The target was an HTH merR-type domain-containing protein from Alphaproteobacteria.

Target sequence: MKIGAVAEALGMPSSTIRYYERVGLIEPIGRVAGRREFDEQSILTLRFLKLAQSAGFALSEIRQLLNIGFGEERQNNDWLVFLQNKRIAVKAQMEDLRHMDEMLKKFEGCNCATLSECMSGSSVK

Starting minibinder sequence: SEAIRAILELFDKAEKYLDDPYLVLGVIMNAMGYLFKGMPAERLRERLREILGSDEKGDEVFEIVERIRALQ

Modelled complex:
């Protein structure tokens, strides 16, 4: 299936598909007359990339997801370990945001918290 | 075309049954493990039943993945 047809079927720009190929997240099955051809594996992978990015995963994390082993004795890169690590990272971000919220509440109480200049990085005196 | 429809149906069904995008990703990851990375079919069926919380729903999704496999 040619890149233009894939882009239309998935609602994804052809430039995005070329970018994923360039960074090694997908690979066309070959070229016919110099044009990229994609199979069902590539189409499923592309739709997965769209879902995972919309869910907030970075490309490096998506690469890890794609490399999870599923053989009979697979224990490395287990889905559960990946989820636990992602939760740890998300909780750290929530803590940073919670701290910022607490600081903003203090600025609201000091009269300058309603001024855009306090928020623009002007020195608090 | 027929394979593309089955792939899109897999995503649509998983999203319909699950309101958590991380659980939907789990369904798709296990399907990819079966289709492309050597996961045994019995393992996929068990994991889909667990993620979807229903043997009926898990088996329905398993059959969609089997249609994708058959079209390869």
């Amino acid at each position: 299936m040619k890149i233009g047809a894939v882009a239309e079927a998935l609602g994804m720009p052809s430039s995005t598909i070329r970018y994923y190929e360039r960074v090694g997240l997908i690979e066309p099955i070959g070229r016919v007359a110099g044009r990229r051809e994609f199979d069902e594996q590539s189409i499923l992978t592309l739709r997965f990339l769209k879902l995972a990015q919309s869910a907030g995963f970075a490309l490096s994390e998506i690469r890890q997801l794609l490399n999870i082993g599923f053989g009979e004795e697979r224990q490395n890169n287990d889905w559960l370990v990946f989820l636990q690590n992602k939760r740890i990272a998300v909780k750290a971000q929530m803590e940073d945001l919670r701290h910022m919220d607490e600081m903003l509440k203090k600025f609201e109480g000091c009269n300058c918290a309603t001024l855009s200049e306090c928020m623009s990085g002007s020195s608090v005196k | 075309s027929e394979a593309i429809r089955a792939i899109l149906e897999l995503f649509d069904k998983a999203e319909k049954y699950l309101d958590d995008p991380y659980l939907v990703l789990g369904v798709i990851m296990n399907a990819m493990g079966y289709l492309f990375k050597g996961m045994p079919a019995e393992r996929l069926r068990e994991r889909l039943r667990e993620i979807l919380g229903s043997d009926e729903k898990g088996d329905e999704v398993f059959e969609i993945v089997e249609r994708i496999r058959a079209l390869q």

All structures here were modeled, so every effect on binding is a prediction rather than a measurement.

The first step, L8A/L35Y, changed two binder leucines: L8 in helix 1 grazed target A9 and L10, and L35 in helix 2 grazed target L44. The pair was predicted to be harmful. The variant could not be placed reliably on the target, leaving no contacts to explain why, and the starting design remained the parent sequence.

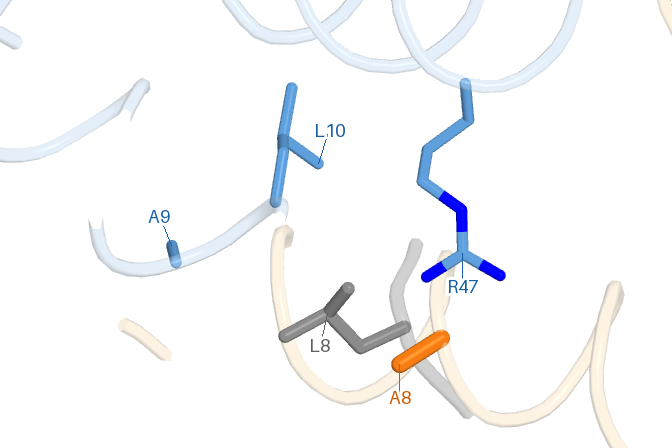
L8A is shown with the old side chain in gray, the new one in orange, and target A9, L10 and R47 in blue. In every panel, a dashed line is a polar contact in that particular model; the discussion ignores those that don't recur across predictions.

Next, I7S replaced a helix 1 isoleucine that rested against target E40 and L44. Predicted binding was essentially unchanged, and the mutation was not kept. Serine still reached target L44 and binder L8 picked up target R47, suggesting that the full bulk of isoleucine was dispensable.

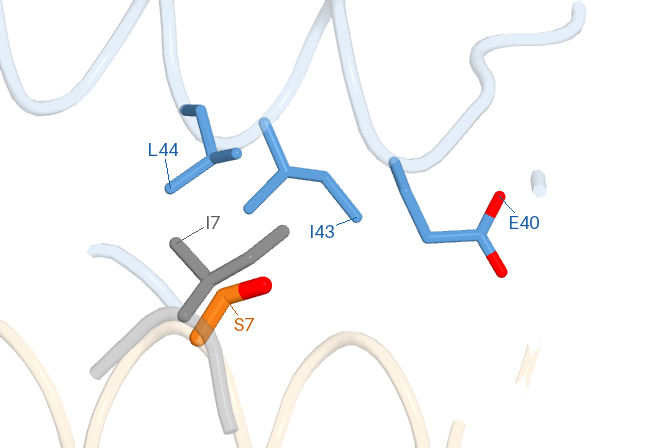
I7S is shown with target E40, I43 and L44.

In I28L/R47L, the binder's I28 in helix 2 had lain against target F48, while its own R47 in helix 3 had only brushed target F70. This variant was predicted to bind more weakly. It gave no dependable binding mode, so the cost of rebranching I28 or removing the charge could not be traced.

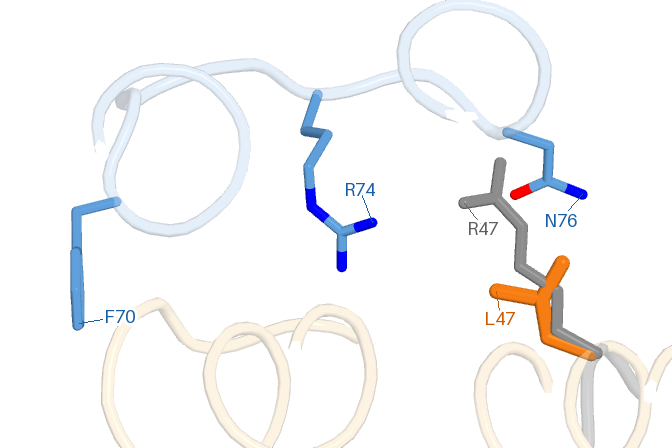
Binder mutation R47L is shown with target F70, R74 and N76.

F11D put an acid in place of a helix 1 ring that contacted target R47, F48 and L51. The swap was predicted to be harmless, though it was not adopted. Aspartate gave up the two hydrophobic partners but formed a salt bridge with target R47, which plausibly offset the loss.

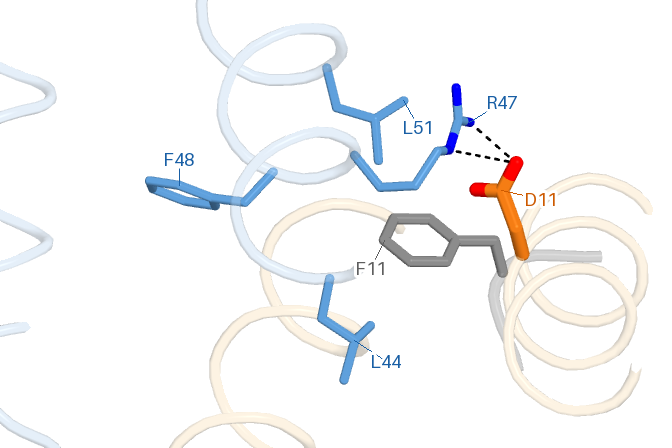
F11D is shown with target L44, R47, F48 and L51.

M29W/M39W enlarged two methionines. M29 in helix 2 sat among target F48, L65, I68, F70 and W79, and M39 in the following loop touched target F70. The result was predicted to bind far more tightly and became the parent sequence. W29 nestled against target F48, L65 and W79 and hydrogen-bonded to the L65 backbone, while W39 stayed on target F70. Broad indole rings probably suited this aromatic patch better than flexible methionines, although this step did not separate their contributions.

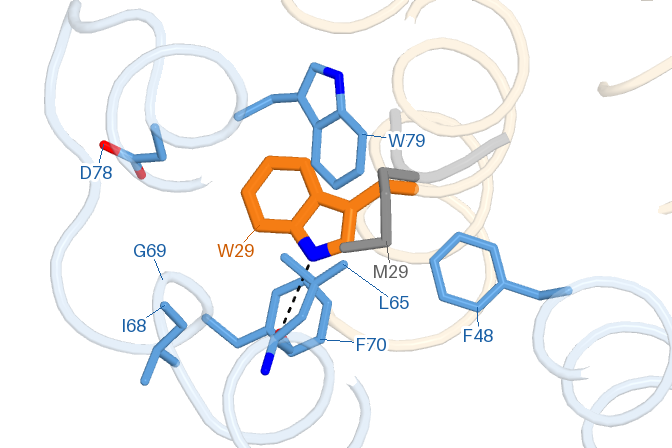
M29W is shown with target F48, L65, I68, F70 and W79.

Then came I7H/R47L. In the new parent sequence, I7 touched target E40, I43 and L44, and binder R47 hydrogen-bonded to target N77. Together the mutations were predicted to be very harmful. Histidine retained only target L44, leucine found no lasting partner, and binder F11 lost target L51. Since serine had been tolerated at position 7, polarity alone seemed an unlikely cause; the ring's shape or the lost hydrogen bond could have been responsible.

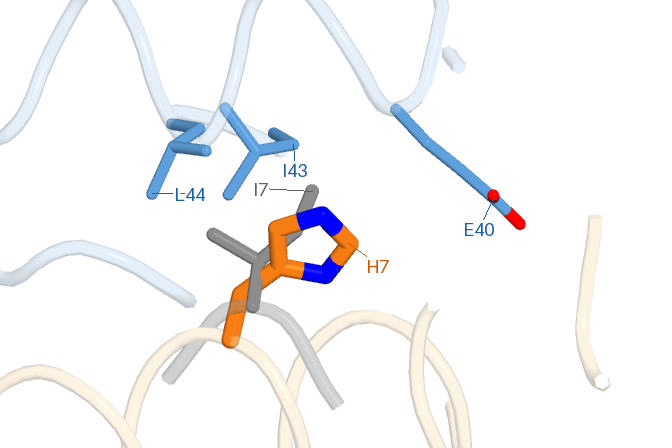
I7H is shown with target E40, I43 and L44.

W29F/A41P altered the tryptophan lying against target F48, L65 and W79, along with a helix 3 alanine that had no persistent target contact. Weaker binding was predicted. F29 kept those partners and added target G69 and F70, but could not donate a hydrogen bond to the target L65 backbone. The smaller ring may have filled the site less well, or proline may have disturbed helix 3.

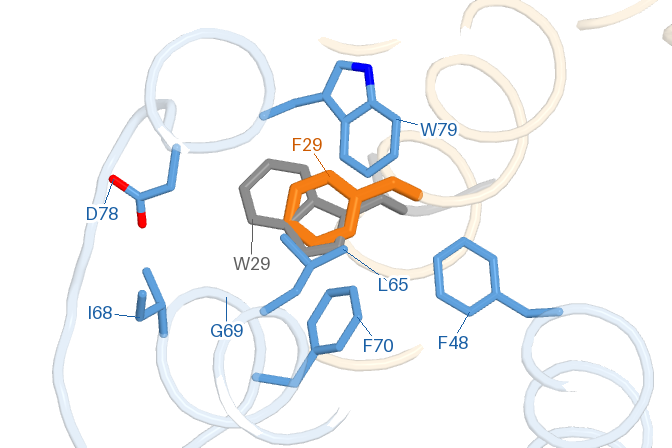
W29F is shown with target F48, L65, G69, F70 and W79.

K37Y exchanged a loop lysine that leaned on target F70. It was predicted to be helpful and joined the parent sequence. Tyrosine preserved that contact and hydrogen-bonded to target Q41, so a ring with a polar tip appeared to satisfy both neighbors. Elsewhere, W29 gained target F82 and W39 gained target N77, although W29 lost its hydrogen bond and F11 lost target L51.

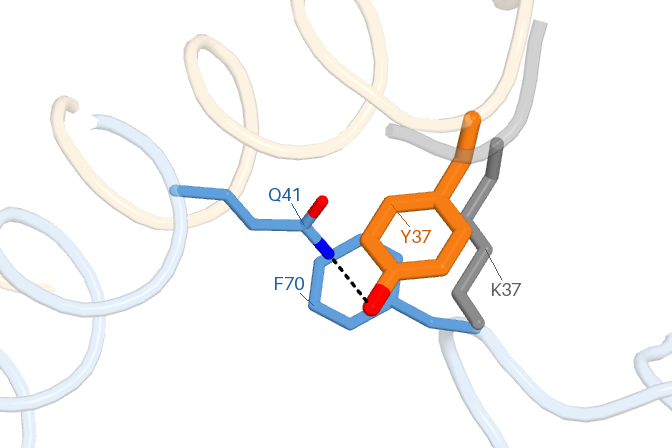
K37Y is shown with target Q41 and F70.

G26R added a long, charged side chain where a helix 2 glycine had just skimmed target W79. The variant was predicted to bind more weakly. Arginine lay against target W79 and hydrogen-bonded to target N76, but binder Y22 lost its packing with target A55 and L83 and its backbone hydrogen bond to target W79. The added bulk probably pushed this end of the helix out of position.

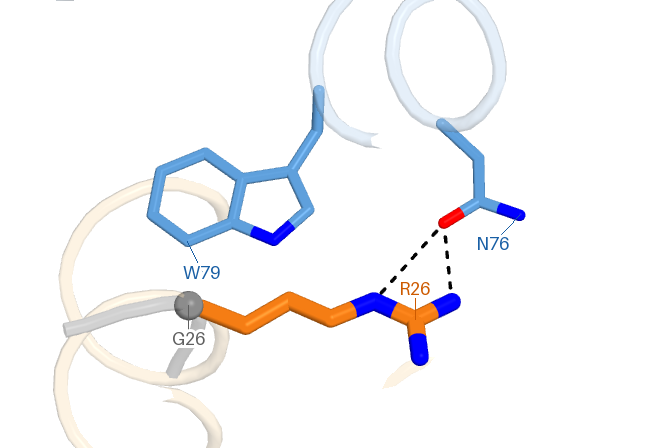
G26R is shown with target N76 and W79.

I28N/M32E made two helix 2 residues polar. Both had contacted target L44 and F48, and M32 also reached target F70. The prediction was for much weaker binding. No reliable complex emerged, but burying an amide and a carboxylate against such a greasy surface would likely cost hydration with little in return.

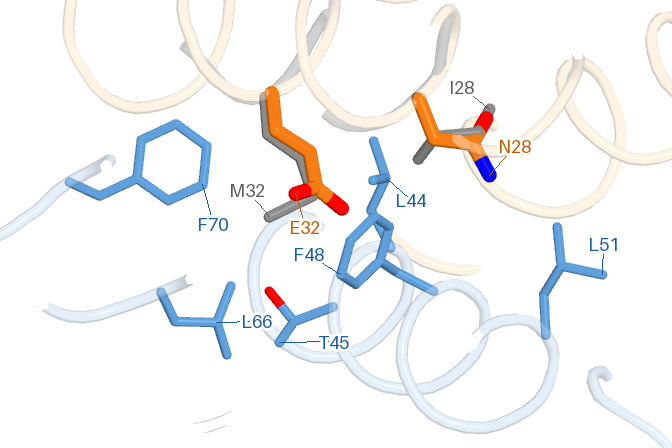
I28N/M32E is overlaid on the parent sequence's pose, with target L44, T45, F48 and F70.

W29I returned to the tryptophan, by then surrounded by target F48, L65, G69, F70, W79 and F82. This mutation was predicted to be harmful. Isoleucine no longer reached target G69 or F82, binder M32 lost target F48, and the Y22 backbone lost its bond to target W79. As a lone mutation, it showed that W29 mattered in its own right, probably because the indole spanned the site.

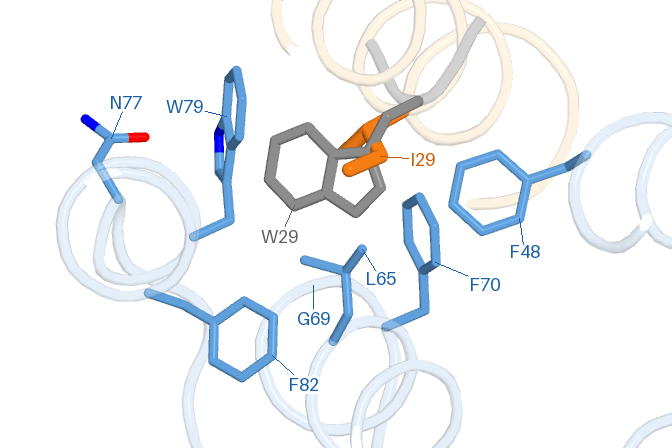
W29I is shown with target F48, L65, G69, F70, W79 and F82.

With L25F/E50V, the residues replaced were a helix 2 leucine set among target F48, L51, A52, F57 and W79, and a helix 3 glutamate in marginal contact with target L80. The pair was predicted to be very harmful. F25 reached target L83 but lost L51 and W79, V50 held no stable contact, and binder Y22 lost its hydrogen bonds to target A55 and W79. The ring may have crowded Y22, though a cost from E50V could not be excluded.

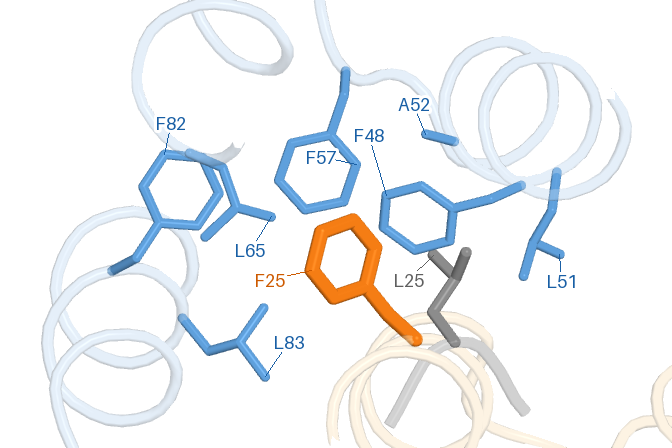
L25F is shown with target F48, L51, A52, F57 and L83.

I7Y placed an aromatic residue where isoleucine met target E40 and L44. It was predicted to bind far more weakly. Tyrosine kept both partners and added target I43, but binder A3 came away from target E40 and binder I4 from target I43. Alongside the serine and histidine results, this suggested that a ring at position 7 kept helix 1 from seating properly.

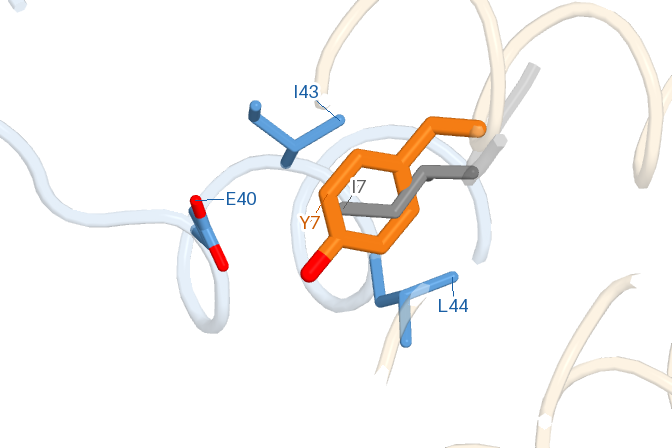
I7Y is shown with target E40, I43 and L44.

G26A added just a methyl group to the glycine beside target W79. The change was predicted to be harmful. Alanine made no lasting contact, W29 lost target F82, and binder W39 and R43 both let go of target N77. With small and large replacements both disfavored, glycine probably allowed a close approach that side chains obstructed.

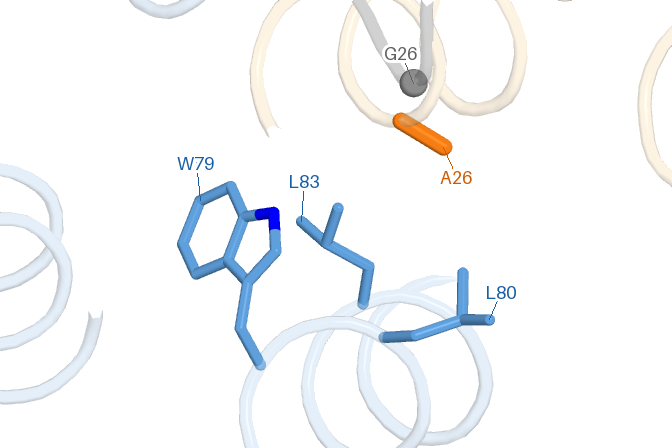
G26A is shown with target W79, L80 and L83.

E15M replaced the helix 1 glutamate that formed a salt bridge with target R47. It was predicted to be harmless, and the parent sequence stayed as it was. Methionine only grazed that arginine, so the bridge apparently contributed little, as is common for ion pairs exposed to water.

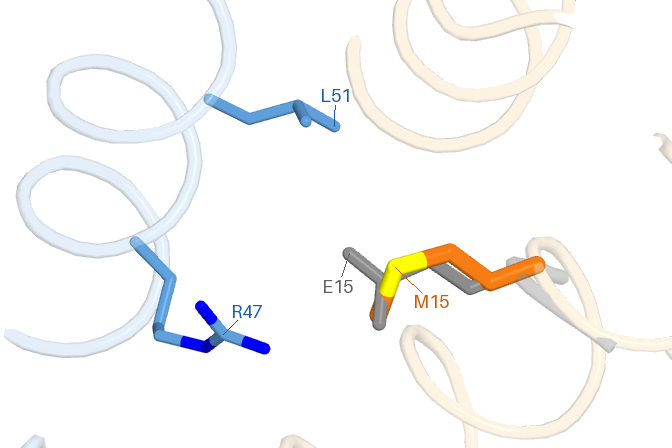
E15M is shown with target R47 and L51.

F11W/F36I changed two phenylalanines: F11 contacted target L44, R47 and F48, and F36 in helix 2 rested on target Q41 and L44. The variant was predicted to bind more weakly. W11 added target L51, whereas I36 scarcely reached target L44, and binder I4 traded target M1 and I43 for E40 and Q41. Either the missing ring at position 36 or a shift of helix 1 could have accounted for it.

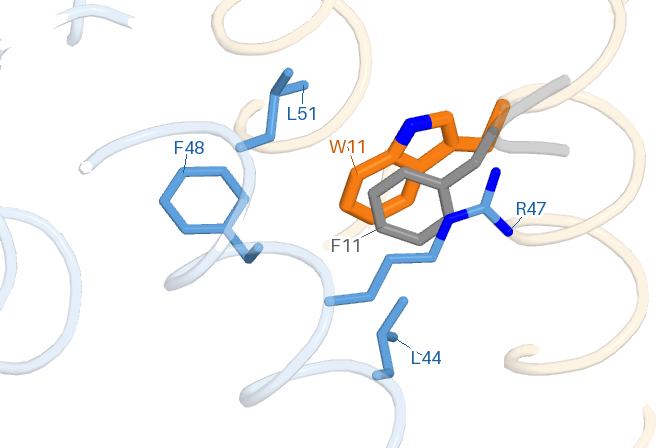
F11W is shown with target L44, R47, F48 and L51.

V24M/F36Y changed a helix 2 valine touching target L51 and the same ring on target Q41 and L44. This pair was predicted to be helpful and was carried forward. Both new residues kept the old partners, while binder I4, L8 and F11 gained target E40, A9 and I43, respectively, and I4 lost target I43. The contacts did not clearly explain the gain or assign it to either mutation.

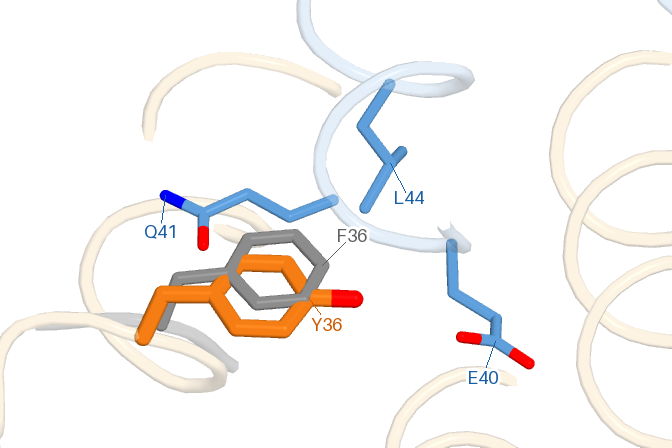
F36Y is shown with target E40, Q41 and L44.

Y22E/Y36L replaced two helix 2 tyrosines. Y22 lay against target A55, F57 and L83 and made hydrogen bonds with A55 and W79, while Y36 covered target Q41 and L44. Much weaker binding was predicted. The model gave no trustworthy placement, but removing rings from both ends of the helix plausibly left it poorly anchored.

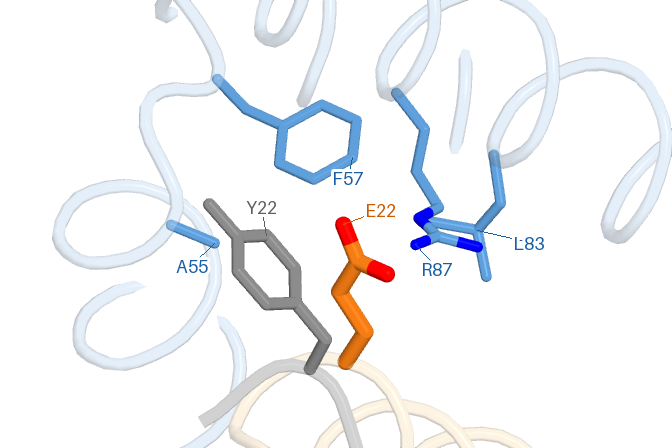
Y22E is shown with target A55, F57, L83 and R87.

The best design overall carried V24M/M29W/F36Y/K37Y/M39W. It had a confidently modeled interface and was predicted to bind far more tightly than the starting design.

Final sequence: SEAIRAILELFDKAEKYLDDPYLMLGVIWNAMGYLYYGWPAERLRERLREILGSDEKGDEVFEIVERIRALQ

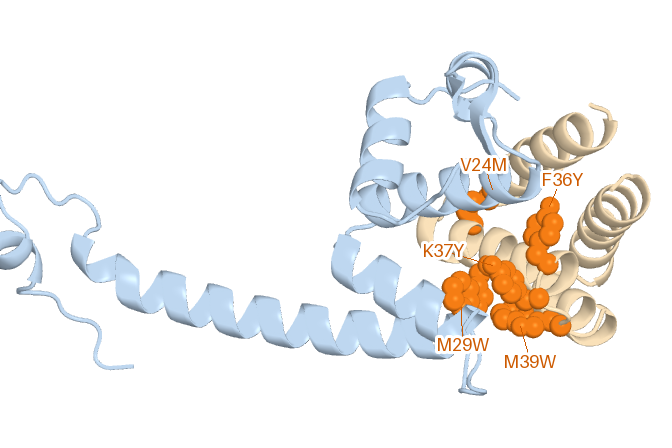
The final complex is shown with the target in pale blue, the binder in pale orange, and side chains that differ from the start as orange spheres.

For this target, the predictions favored a hydrophobic face on binder helix 2, with tryptophan at position 29 spanning target F48, L65, F70, W79 and F82. They also favored tyrosine at binder position 37, bridging target Q41 and F70, and glycine at 26. Evidence from paired mutations, and so less certain, supported aliphatic side chains at binder positions 25, 28 and 32, aromatic ones at 22, 36 and 39, and methionine at 24.

Helix 1 tolerated serine at 7, aspartate at 11 and the loss of its salt bridge at 15. The predictions argued against rings at binder position 7, side chains at 26, smaller residues at 29, and polar groups facing target L44 and F48 from positions 28 and 32. Added bulk tended to be disfavored when it dislodged neighboring binder residues, even if it made new contacts of its own.